# Shaping an antibody against a sulfur carrier protein

A glycine sits at the very end of the molybdopterin synthase sulfur carrier subunit from a Vulcanimicrobiota bacterium, closing a proline- and glycine-rich tail. That tail, with nearby strands and loops, forms the site for our antibody Fv. All structures and outcomes here are model predictions, untested by experiment.

Target: MQVRVLAFARLREMLETSEARVELPQGARIADVWEALERRFPALRGQSSWIRIACNGRLVDPNQSLLDGDEVALLPPVGGG

Starting antibody: VH: QVQLVQSGAEVKKPGSSVKVSCKASGGTFGKQAVSWVRQAPGQGLEWMGWIITTRGITNYAQKFQGRVIITADESSNTAYMELNSLKSEDTAVYYCAKGDNDDDDDDGDLLGGGFAIWGQGTMVTVSS VL: DIVLTQTPLSLPVSLGDQASISCRSSQSLVNPDGESMLHWYLQKPGQSPKLLIYKASNRYSGVPDRFSGSGSGTDFTLKISRVEAEDLGVYFCSQNVSLDVITFGAGTKLELK

The predicted pose of the binder on its target:
Amino acid sequence: MQVRVLAFARLREMLETSEARVELPQGARIADVWEALERRFPALRGQSSWIRIACNGRLVDPNQSLLDGDEVALLPPVGGG
Amino acid sequence: QVQLVQSGAEVKKPGSSVKVSCKASGGTFGKQAVSWVRQAPGQGLEWMGWIITTRGITNYAQKFQGRVIITADESSNTAYMELNSLKSEDTAVYYCAKGDNDDDDDDGDLLGGGFAIWGQGTMVTVSS
Amino acid sequence: DIVLTQTPLSLPVSLGDQASISCRSSQSLVNPDGESMLHWYLQKPGQSPKLLIYKASNRYSGVPDRFSGSGSGTDFTLKISRVEAEDLGVYFCSQNVSLDVITFGAGTKLELK
């Protein structure tokens, strides 16, 4: 399955793009997206505690299940300005 | 500076719904979230949720999960808050509020340094 | 949820007095950049709240310098050096340290003796 990962602000620099496609096993969750991103983009390692994630326009927790074609947005911490 | 202009007061029956509008005038919402905050008569402030209008990304306070729907129409610079299954304890003034950054290119600070800009408030009265 | 506790809940003053209001958070309000995401508002009767102080100690544009904020982490104070009639109303602290939940203190009513 494949998801689209969107990045905001300084997170675009860490991903080196505003959008990335991520391949995942069937039944993957938000936490799996994060692990895949950390492997692919080393600059993200250690950042998970302050980044928040939206799935298809809703803020979600790491246990949220994913479907093929889902949109995953990485949101920066508050006040980073 | 942008102004937030809200729709007028409403009187509703228990079990019905209300939809309050919040229009950005003299500017846009930018990339910062618009929050909805309510205040029951003589009470404090209670955050209900926010929306990032350019992407339609929402987050709701747990208390309102399942009853609140926050939306936006970017073409009209308007955000909306719909509250369903109204009860008498939902009688309150409803505010929209945001930070003071309306830059369409700045998505680095989604909430800002507090609510610098507030709508005038919309009184919603729920009575039988 | 992060609980903000304001003290006192009512603060009677005479005009010209110094006033001090406390806000204490159940959790640290420090963001990854080291900023304390605690903000102060004044709500006058019949009006929307107005931002006074953001990020613990920064006066918002147009706010008189008799208002000052201090503190970091969990313990915060708003001071008014000389209370004027236009300062009467209810003061709220609020936090937005994360995207998850925004919370407010219960408010402190500044009123004439």
């Amino acid at each position: 399955m494949q998801v689209r990962v969107l990045a905001f602000a300084r997170l675009r620099e860490m991903l080196e793009t505003s959008e990335a496609r991520v391949e995942l096993p069937q039944g993957a969750r938000i936490a799996d997206v994060w692990e895949a991103l950390e492997r692919r983009f080393p600059a993200l390692r250690g950042q998970s505690s302050w980044i928040r994630i939206a799935c298809n326009g809703r803020l979600v927790d790491p246990n949220q299940s994913l479907l093929d074609g889902d949109e995953v947005a990485l949101l920066p911490p508050v006040g980073g300005g | 500076q942008v102004q937030l202009v809200q729709s007028g007061a409403e009187v509703k029956k228990p079990g019905s719904s209300v939809k309050v509008s919040c229009k950005a005038s003299g500017g846009t919402f930018g990339k910062q979230a618009v929050s909805w905050v309510r205040q029951a008569p003589g009470q404090g402030l209670e955050w209900m949720g926010w929306i990032i209008t350019t992407r339609g990304i929402t987050n709701y306070a747990q208390k309102f999960q399942g009853r609140v729907i926050i939306t936006a129409d970017e073409s009209s610079n308007t955000a909306y808050m719909e509250l369903n299954s109204l009860k008498s304890e939902d009688t309150a003034v409803y505010y929209c509020a945001k930070g003071d950054n309306d830059d369409d290119d700045d998505d680095g600070d989604l909430l800002g340094g507090g609510f610098a800009i507030w709508g005038q408030g919309t009184m919603v009265t729920v009575s039988s | 949820d992060i609980v903000l506790t304001q003290t006192p809940l009512s603060l009677p003053v005479s005009l010209g007095d110094q006033a001090s209001i406390s806000c204490r958070s159940s959790q640290s309000l420090v963001n990854p950049d080291g900023e304390s995401m605690l903000h102060w508002y004044l709500q006058k009767p019949g009006q929307s709240p107005k931002l006074l102080i953001y990020k613990a100690s920064n006066r918002y544009s147009g706010v008189p310098d008799r208002f000052s904020g201090s503190g970091s982490g969990t313990d915060f104070t708003l001071k008014i050096s000389r209370v004027e009639a236009e300062d009467l109303g209810v003061y709220f602290c609020s936090q937005n340290v994360s995207l998850d939940v925004i919370t407010f203190g219960a408010g402190t009513k500044l009123e004439l003796k």

H: and L: mark the antibody's heavy and light chains, and unprefixed residues belong to the target. Numbering runs sequentially along each chain. Every mutant is built on the current lead, initially the starting antibody, and compared with it.

## 1. L:N31L

Predicted affinity comes out far behind the current lead. In CDR-L1, L:Asn31 hydrogen-bonds to the backbone of Val78 in the tail. Leucine rests against Pro77 and Val78 but cannot make that bond, and neighbouring L:Pro32 loses Pro77. Greasy contact seems a poor replacement for a polar anchor here.

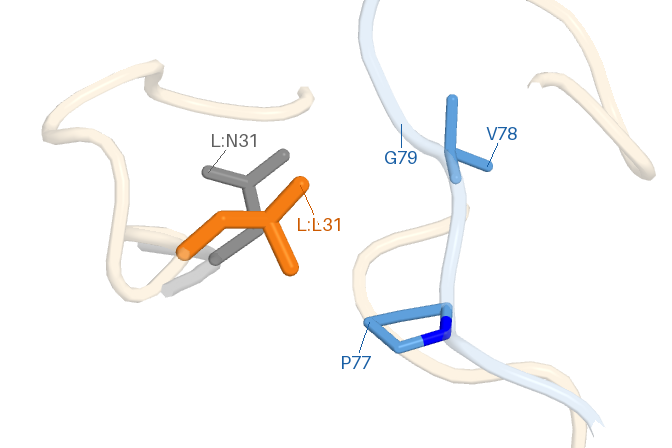
L:N31L beside Pro77, Val78 and Gly79, with the old side chain gray, the new one orange and the target blue. Only one of the repeated predictions is pictured each time, with dashes for its possible hydrogen bonds; the description keeps to bonds found in a majority of the models.

## 2. H:D107N + H:L110S + L:L99V

This mutant is predicted to perform far worse than the current lead. It has no reliable modelled pose, so only the old contacts can guide us. H:Asp107 forms a salt bridge with Arg12, H:Leu110 covers Phe8, Leu75 and Pro76, and L:Leu99 meets Arg52, Leu75 and Val78. Removing a charge while shrinking both leucines plausibly undermines the core.

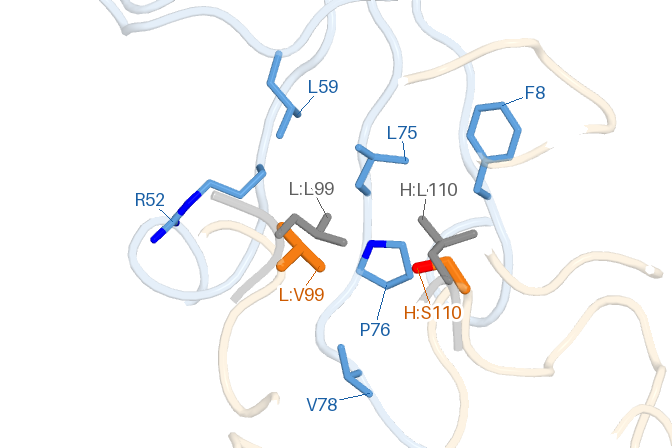
L:L99V and H:L110S, with Phe8, Arg52, Leu75, Pro76 and Val78.

## 3. H:D109E + H:L111F + L:N96S

These substitutions sharply weaken predicted affinity. Glutamate at H:109 touches Gly79 and Gly80 but drops aspartate's hydrogen bond to the Gly79 backbone. H:Phe111 still meets Val78, and L:Ser96 still grazes it. Meanwhile, H:Asp107 loses Phe8 and its bond to Ala9 and approaches like-charged Glu13, suggesting a wider disturbance of CDR-H3.

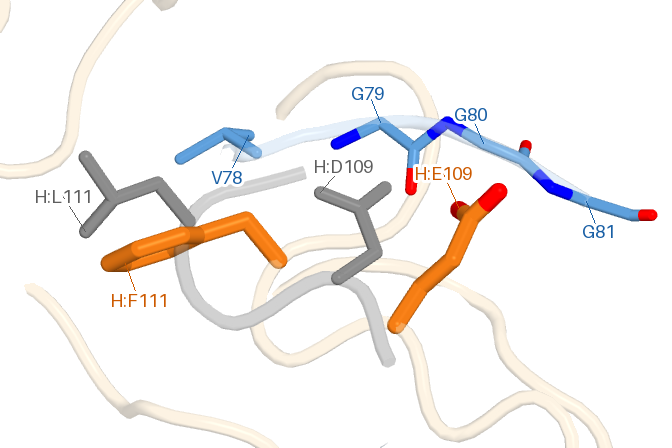
H:D109E and H:L111F along the tail from Val78 to Gly81.

## 4. H:T58N + H:G108T + L:P32S

The model flags this one as probably looser than the current lead. H:Asn58, in CDR-H2, keeps the backbone pairing with Gly57 and Leu59 but lacks threonine's additional bond to Gly57. H:Thr108 leans on Ala9, and L:Ser32 retains proline's contacts with Trp50 and Pro77. The missing bond may matter, though its effect is not isolated.

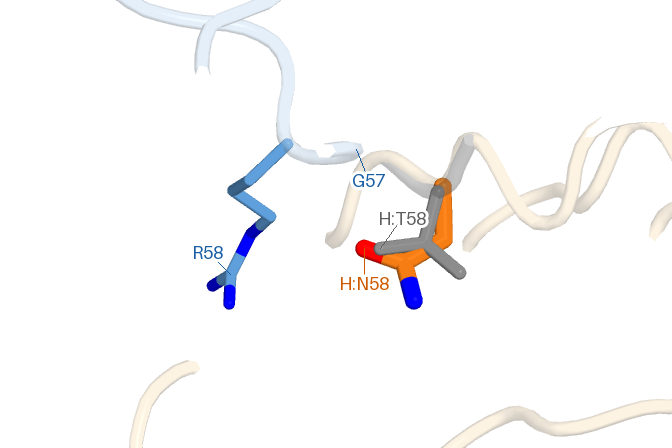
H:T58N next to Gly57 and Arg58.

## 5. H:D109K + H:G112E + L:E35G

Against the current lead, predicted binding is weaker. H:Lys109 gives up the Gly79 hydrogen bond and only brushes Gly81. H:Glu112 makes glancing contacts with the tail, while L:Gly35 loses glutamate's faint touch on Gly79. Nothing substantial appears to replace the lost bond.

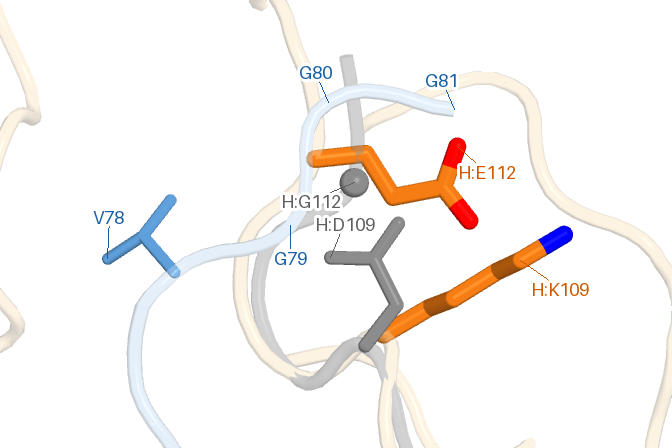
H:D109K and H:G112E near Val78, Gly79, Gly80 and Gly81.

## 6. H:T58Y

Predicted affinity comes out ahead, and this mutant becomes the current lead. Tyrosine gives up threonine's additional bond, as asparagine did, but it lies against Gly57 and Arg58 while preserving the backbone pairing. A flat ring plausibly suits the exposed glycine and arginine's long side chain. H:Ile57 loses Ala54, as in several weaker mutants, so that contact looks dispensable.

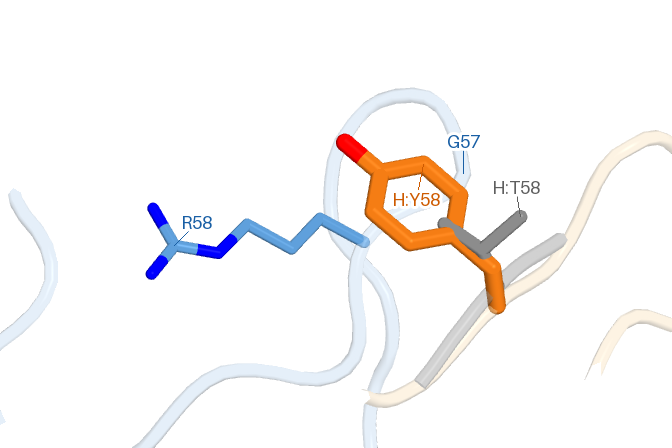
H:T58Y alongside Gly57 and Arg58.

## 7. H:R55H + H:Y58W + L:D33Y

In the model, this combination performs better than the current lead and takes its place. H:His55 keeps arginine's contact with Phe8, and H:Trp58 keeps tyrosine's contacts. At L:33, tyrosine trades a salt bridge with Arg10 for a hydrogen bond and settles against Gly79 and Gly80.

H:Asp109 also gains packing against Gly79, and L:Glu35 now bonds to the Gly80 backbone. A fuller grip on the tail could explain the gain, but the credit belongs to the group, and all three substitutions carry forward.

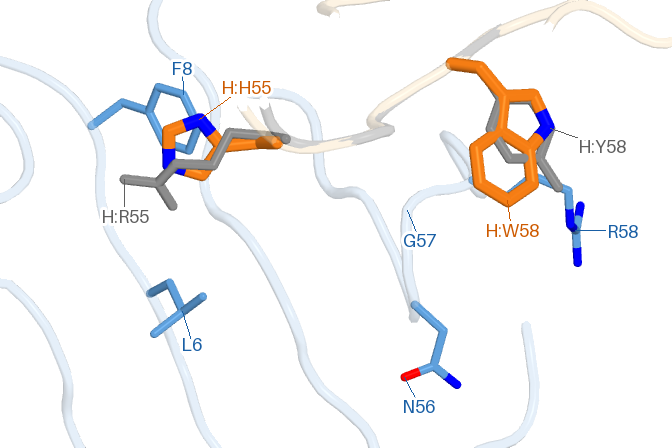
H:Y58W and H:R55H, with Leu6, Phe8, Asn56, Gly57 and Arg58.

## 8. H:D107N + L:N31G + L:P32T

Predicted affinity falls steeply. Neutral H:Asn107 touches Arg10, abandoning Phe8, the Ala9 backbone bond and the Arg12 salt bridge. L:Gly31 has no side chain to bond with Val78, although L:Thr32 still meets Trp50 and Pro77. With polar anchors gone from both chains, and H:Leu110 slipping off Phe8, the damage probably has several sources.

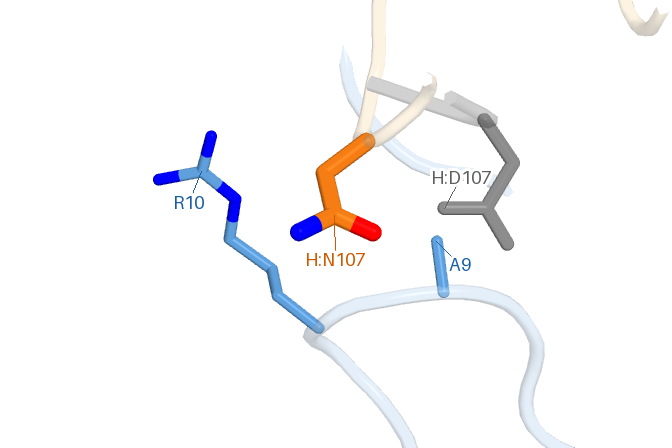
H:D107N near Ala9 and Arg10, with the old binder laid onto the new pose.

## 9. H:H55S + H:I57V + L:P32M

This mutant is expected to be much looser than the current lead, and the model cannot place it with confidence. In the lead, H:His55 and H:Ile57 both touch Phe8, with the isoleucine also reaching Gly57 and Leu75. Smaller side chains might leave that patch underfilled. Replacing the rigid L:Pro32 could contribute too.

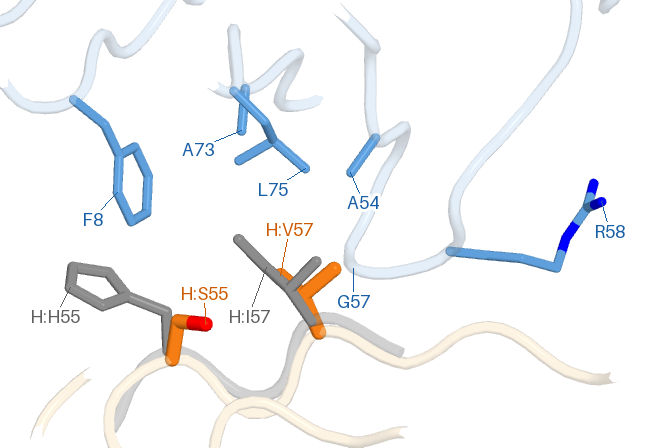
H:I57V and H:H55S near Phe8, Gly57 and Leu75, with the mutant laid onto the earlier design's pose.

## 10. H:W58A + H:D109E + L:Y60A

The prediction is weaker binding than the current lead. Alanine at H:58 loses the ring's packing on Gly57 and Arg58, along with the backbone bond to Leu59. H:Glu109 again touches Gly79 without bonding to it. L:60 has no consistent target contact either way, so the heavy-chain substitutions are the likelier causes.

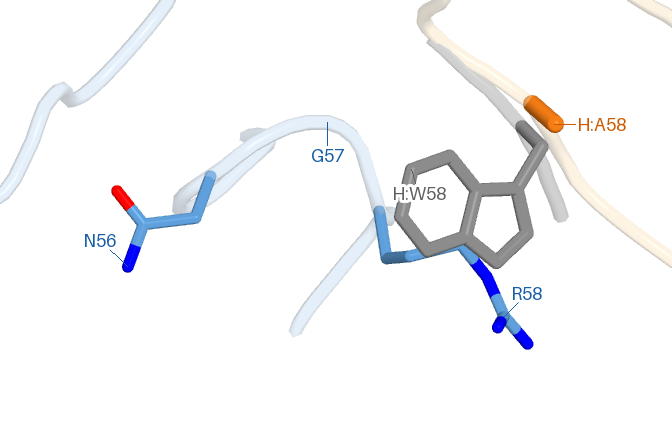
H:W58A beside Asn56, Gly57 and Arg58.

## 11. H:I57D + H:G108Y + L:N96W

Computed affinity trails the current lead by a wide margin. H:Asp57 loses Phe8 and puts a charge against nonpolar Ala54 and Leu75, which is probably costly. H:Tyr108 reaches Ala9 and Arg10 and bonds to Glu13, but H:Asp107 loses its Ala9 bond, and both it and H:Leu110 leave Phe8. L:Trp96 only skims Val78.

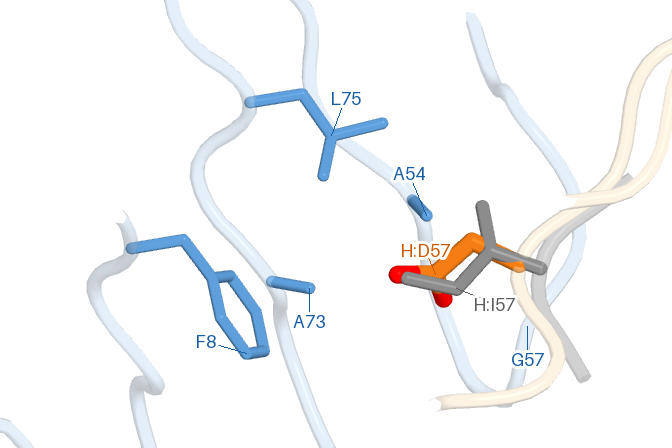
H:I57D among Phe8, Ala54, Gly57, Ala73 and Leu75.

## 12. L:N96E

This substitution is predicted to perform worse than the current lead. Both asparagine and glutamate merely graze Val78, so direct contact does not explain it. However, H:Asp109 lets go of Gly79 and H:Leu110 loses Phe8, suggesting that this CDR-L3 position helps support CDR-H3.

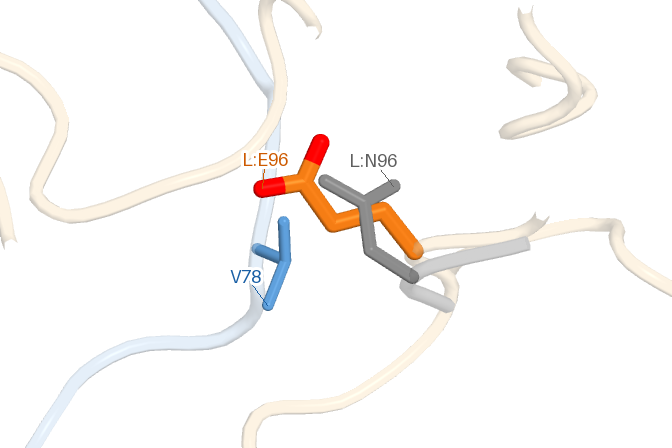
L:N96E near Val78.

## 13. H:N59Y

Tyrosine here weakens predicted affinity. It meets Leu59 just as asparagine does, gaining no new partner. Elsewhere, L:Tyr33 picks up Pro77, while L:Asp100 loses its packing against Arg52. The larger side chain may nudge the interface, but the contacts give no clear cause.

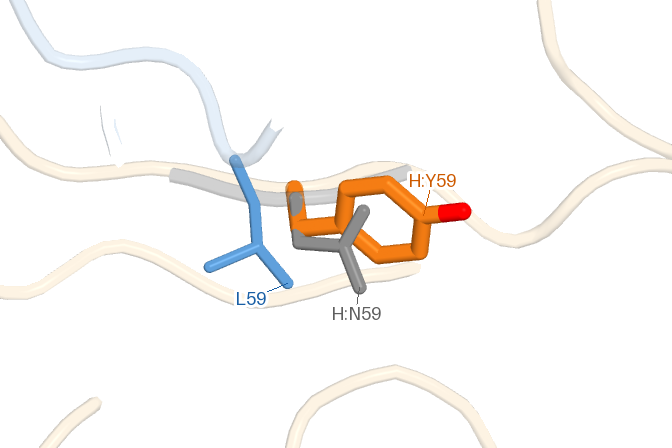
H:N59Y against Leu59.

## 14. L:D100W

The model marks this mutant as probably looser than the current lead. Tryptophan spreads across Arg52, Leu59, Val60 and Asp61, but sacrifices aspartate's salt bridge with Arg52. The charge pair appears to be worth more than the added surface.

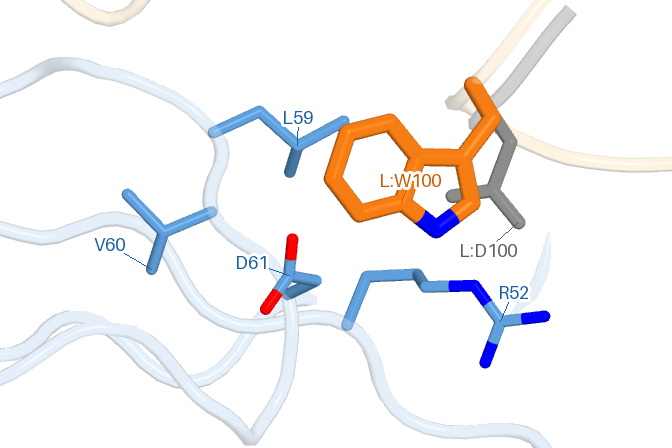
L:D100W with Arg52, Leu59, Val60 and Asp61.

## 15. L:P32W + L:S98M + L:D100E

Predicted binding is about equivalent to the current lead, which stays in place. L:Glu100 preserves the Arg52 salt bridge. L:Trp32 keeps Trp50 and Pro77, adds Arg10 and bonds to Gln47, while L:Met98 reaches Trp50. L:Lys55 gains a bond to the Gly81 backbone, but L:Met37 loses Val78. Gains and losses may simply cancel.

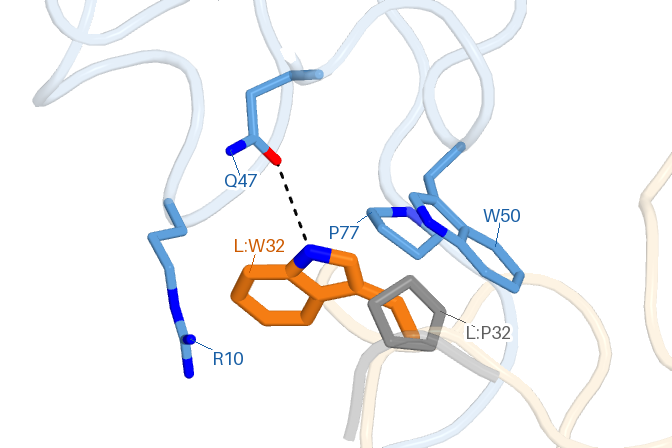
L:P32W among Arg10, Gln47, Trp50 and Pro77.

## What this target wants

The best design overall is mutant 7, carrying H:R55H + H:T58W + L:D33Y relative to the start. Its modelled interface is confident, and it is predicted to bind far better than the starting antibody.

Final antibody: VH: QVQLVQSGAEVKKPGSSVKVSCKASGGTFGKQAVSWVRQAPGQGLEWMGWIITTHGIWNYAQKFQGRVIITADESSNTAYMELNSLKSEDTAVYYCAKGDNDDDDDDGDLLGGGFAIWGQGTMVTVSS VL: DIVLTQTPLSLPVSLGDQASISCRSSQSLVNPYGESMLHWYLQKPGQSPKLLIYKASNRYSGVPDRFSGSGSGTDFTLKISRVEAEDLGVYFCSQNVSLDVITFGAGTKLELK

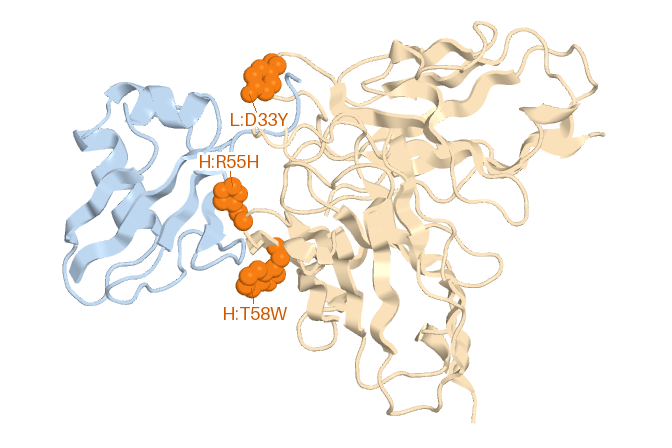
The final complex, with the target pale blue, the binder pale orange and side chains that differ from the start as orange spheres.

The predictions favor an aromatic ring at H:58, lying over Gly57 and Arg58 with the backbone pairing intact. They also favor keeping full-sized hydrophobic side chains at H:57, H:110 and L:99 around Phe8 and Leu75, though these were only changed in groups.

Along the tail, the preferred designs use short polar side chains to bond with the backbone: L:Asn31 to Val78 and H:Asp109 to Gly79. L:Tyr33 adds cover over the glycines. The arginines appear to want acidic partners, with H:Asp107 facing Arg12 and aspartate or glutamate at L:100 facing Arg52.

The predictions argue against trading those bonds and charges for bulk, shrinking or charging the hydrophobic core, enlarging H:Asn59 to tyrosine, or placing glutamate at L:96. Added contact looks most useful when the existing anchors stay in place.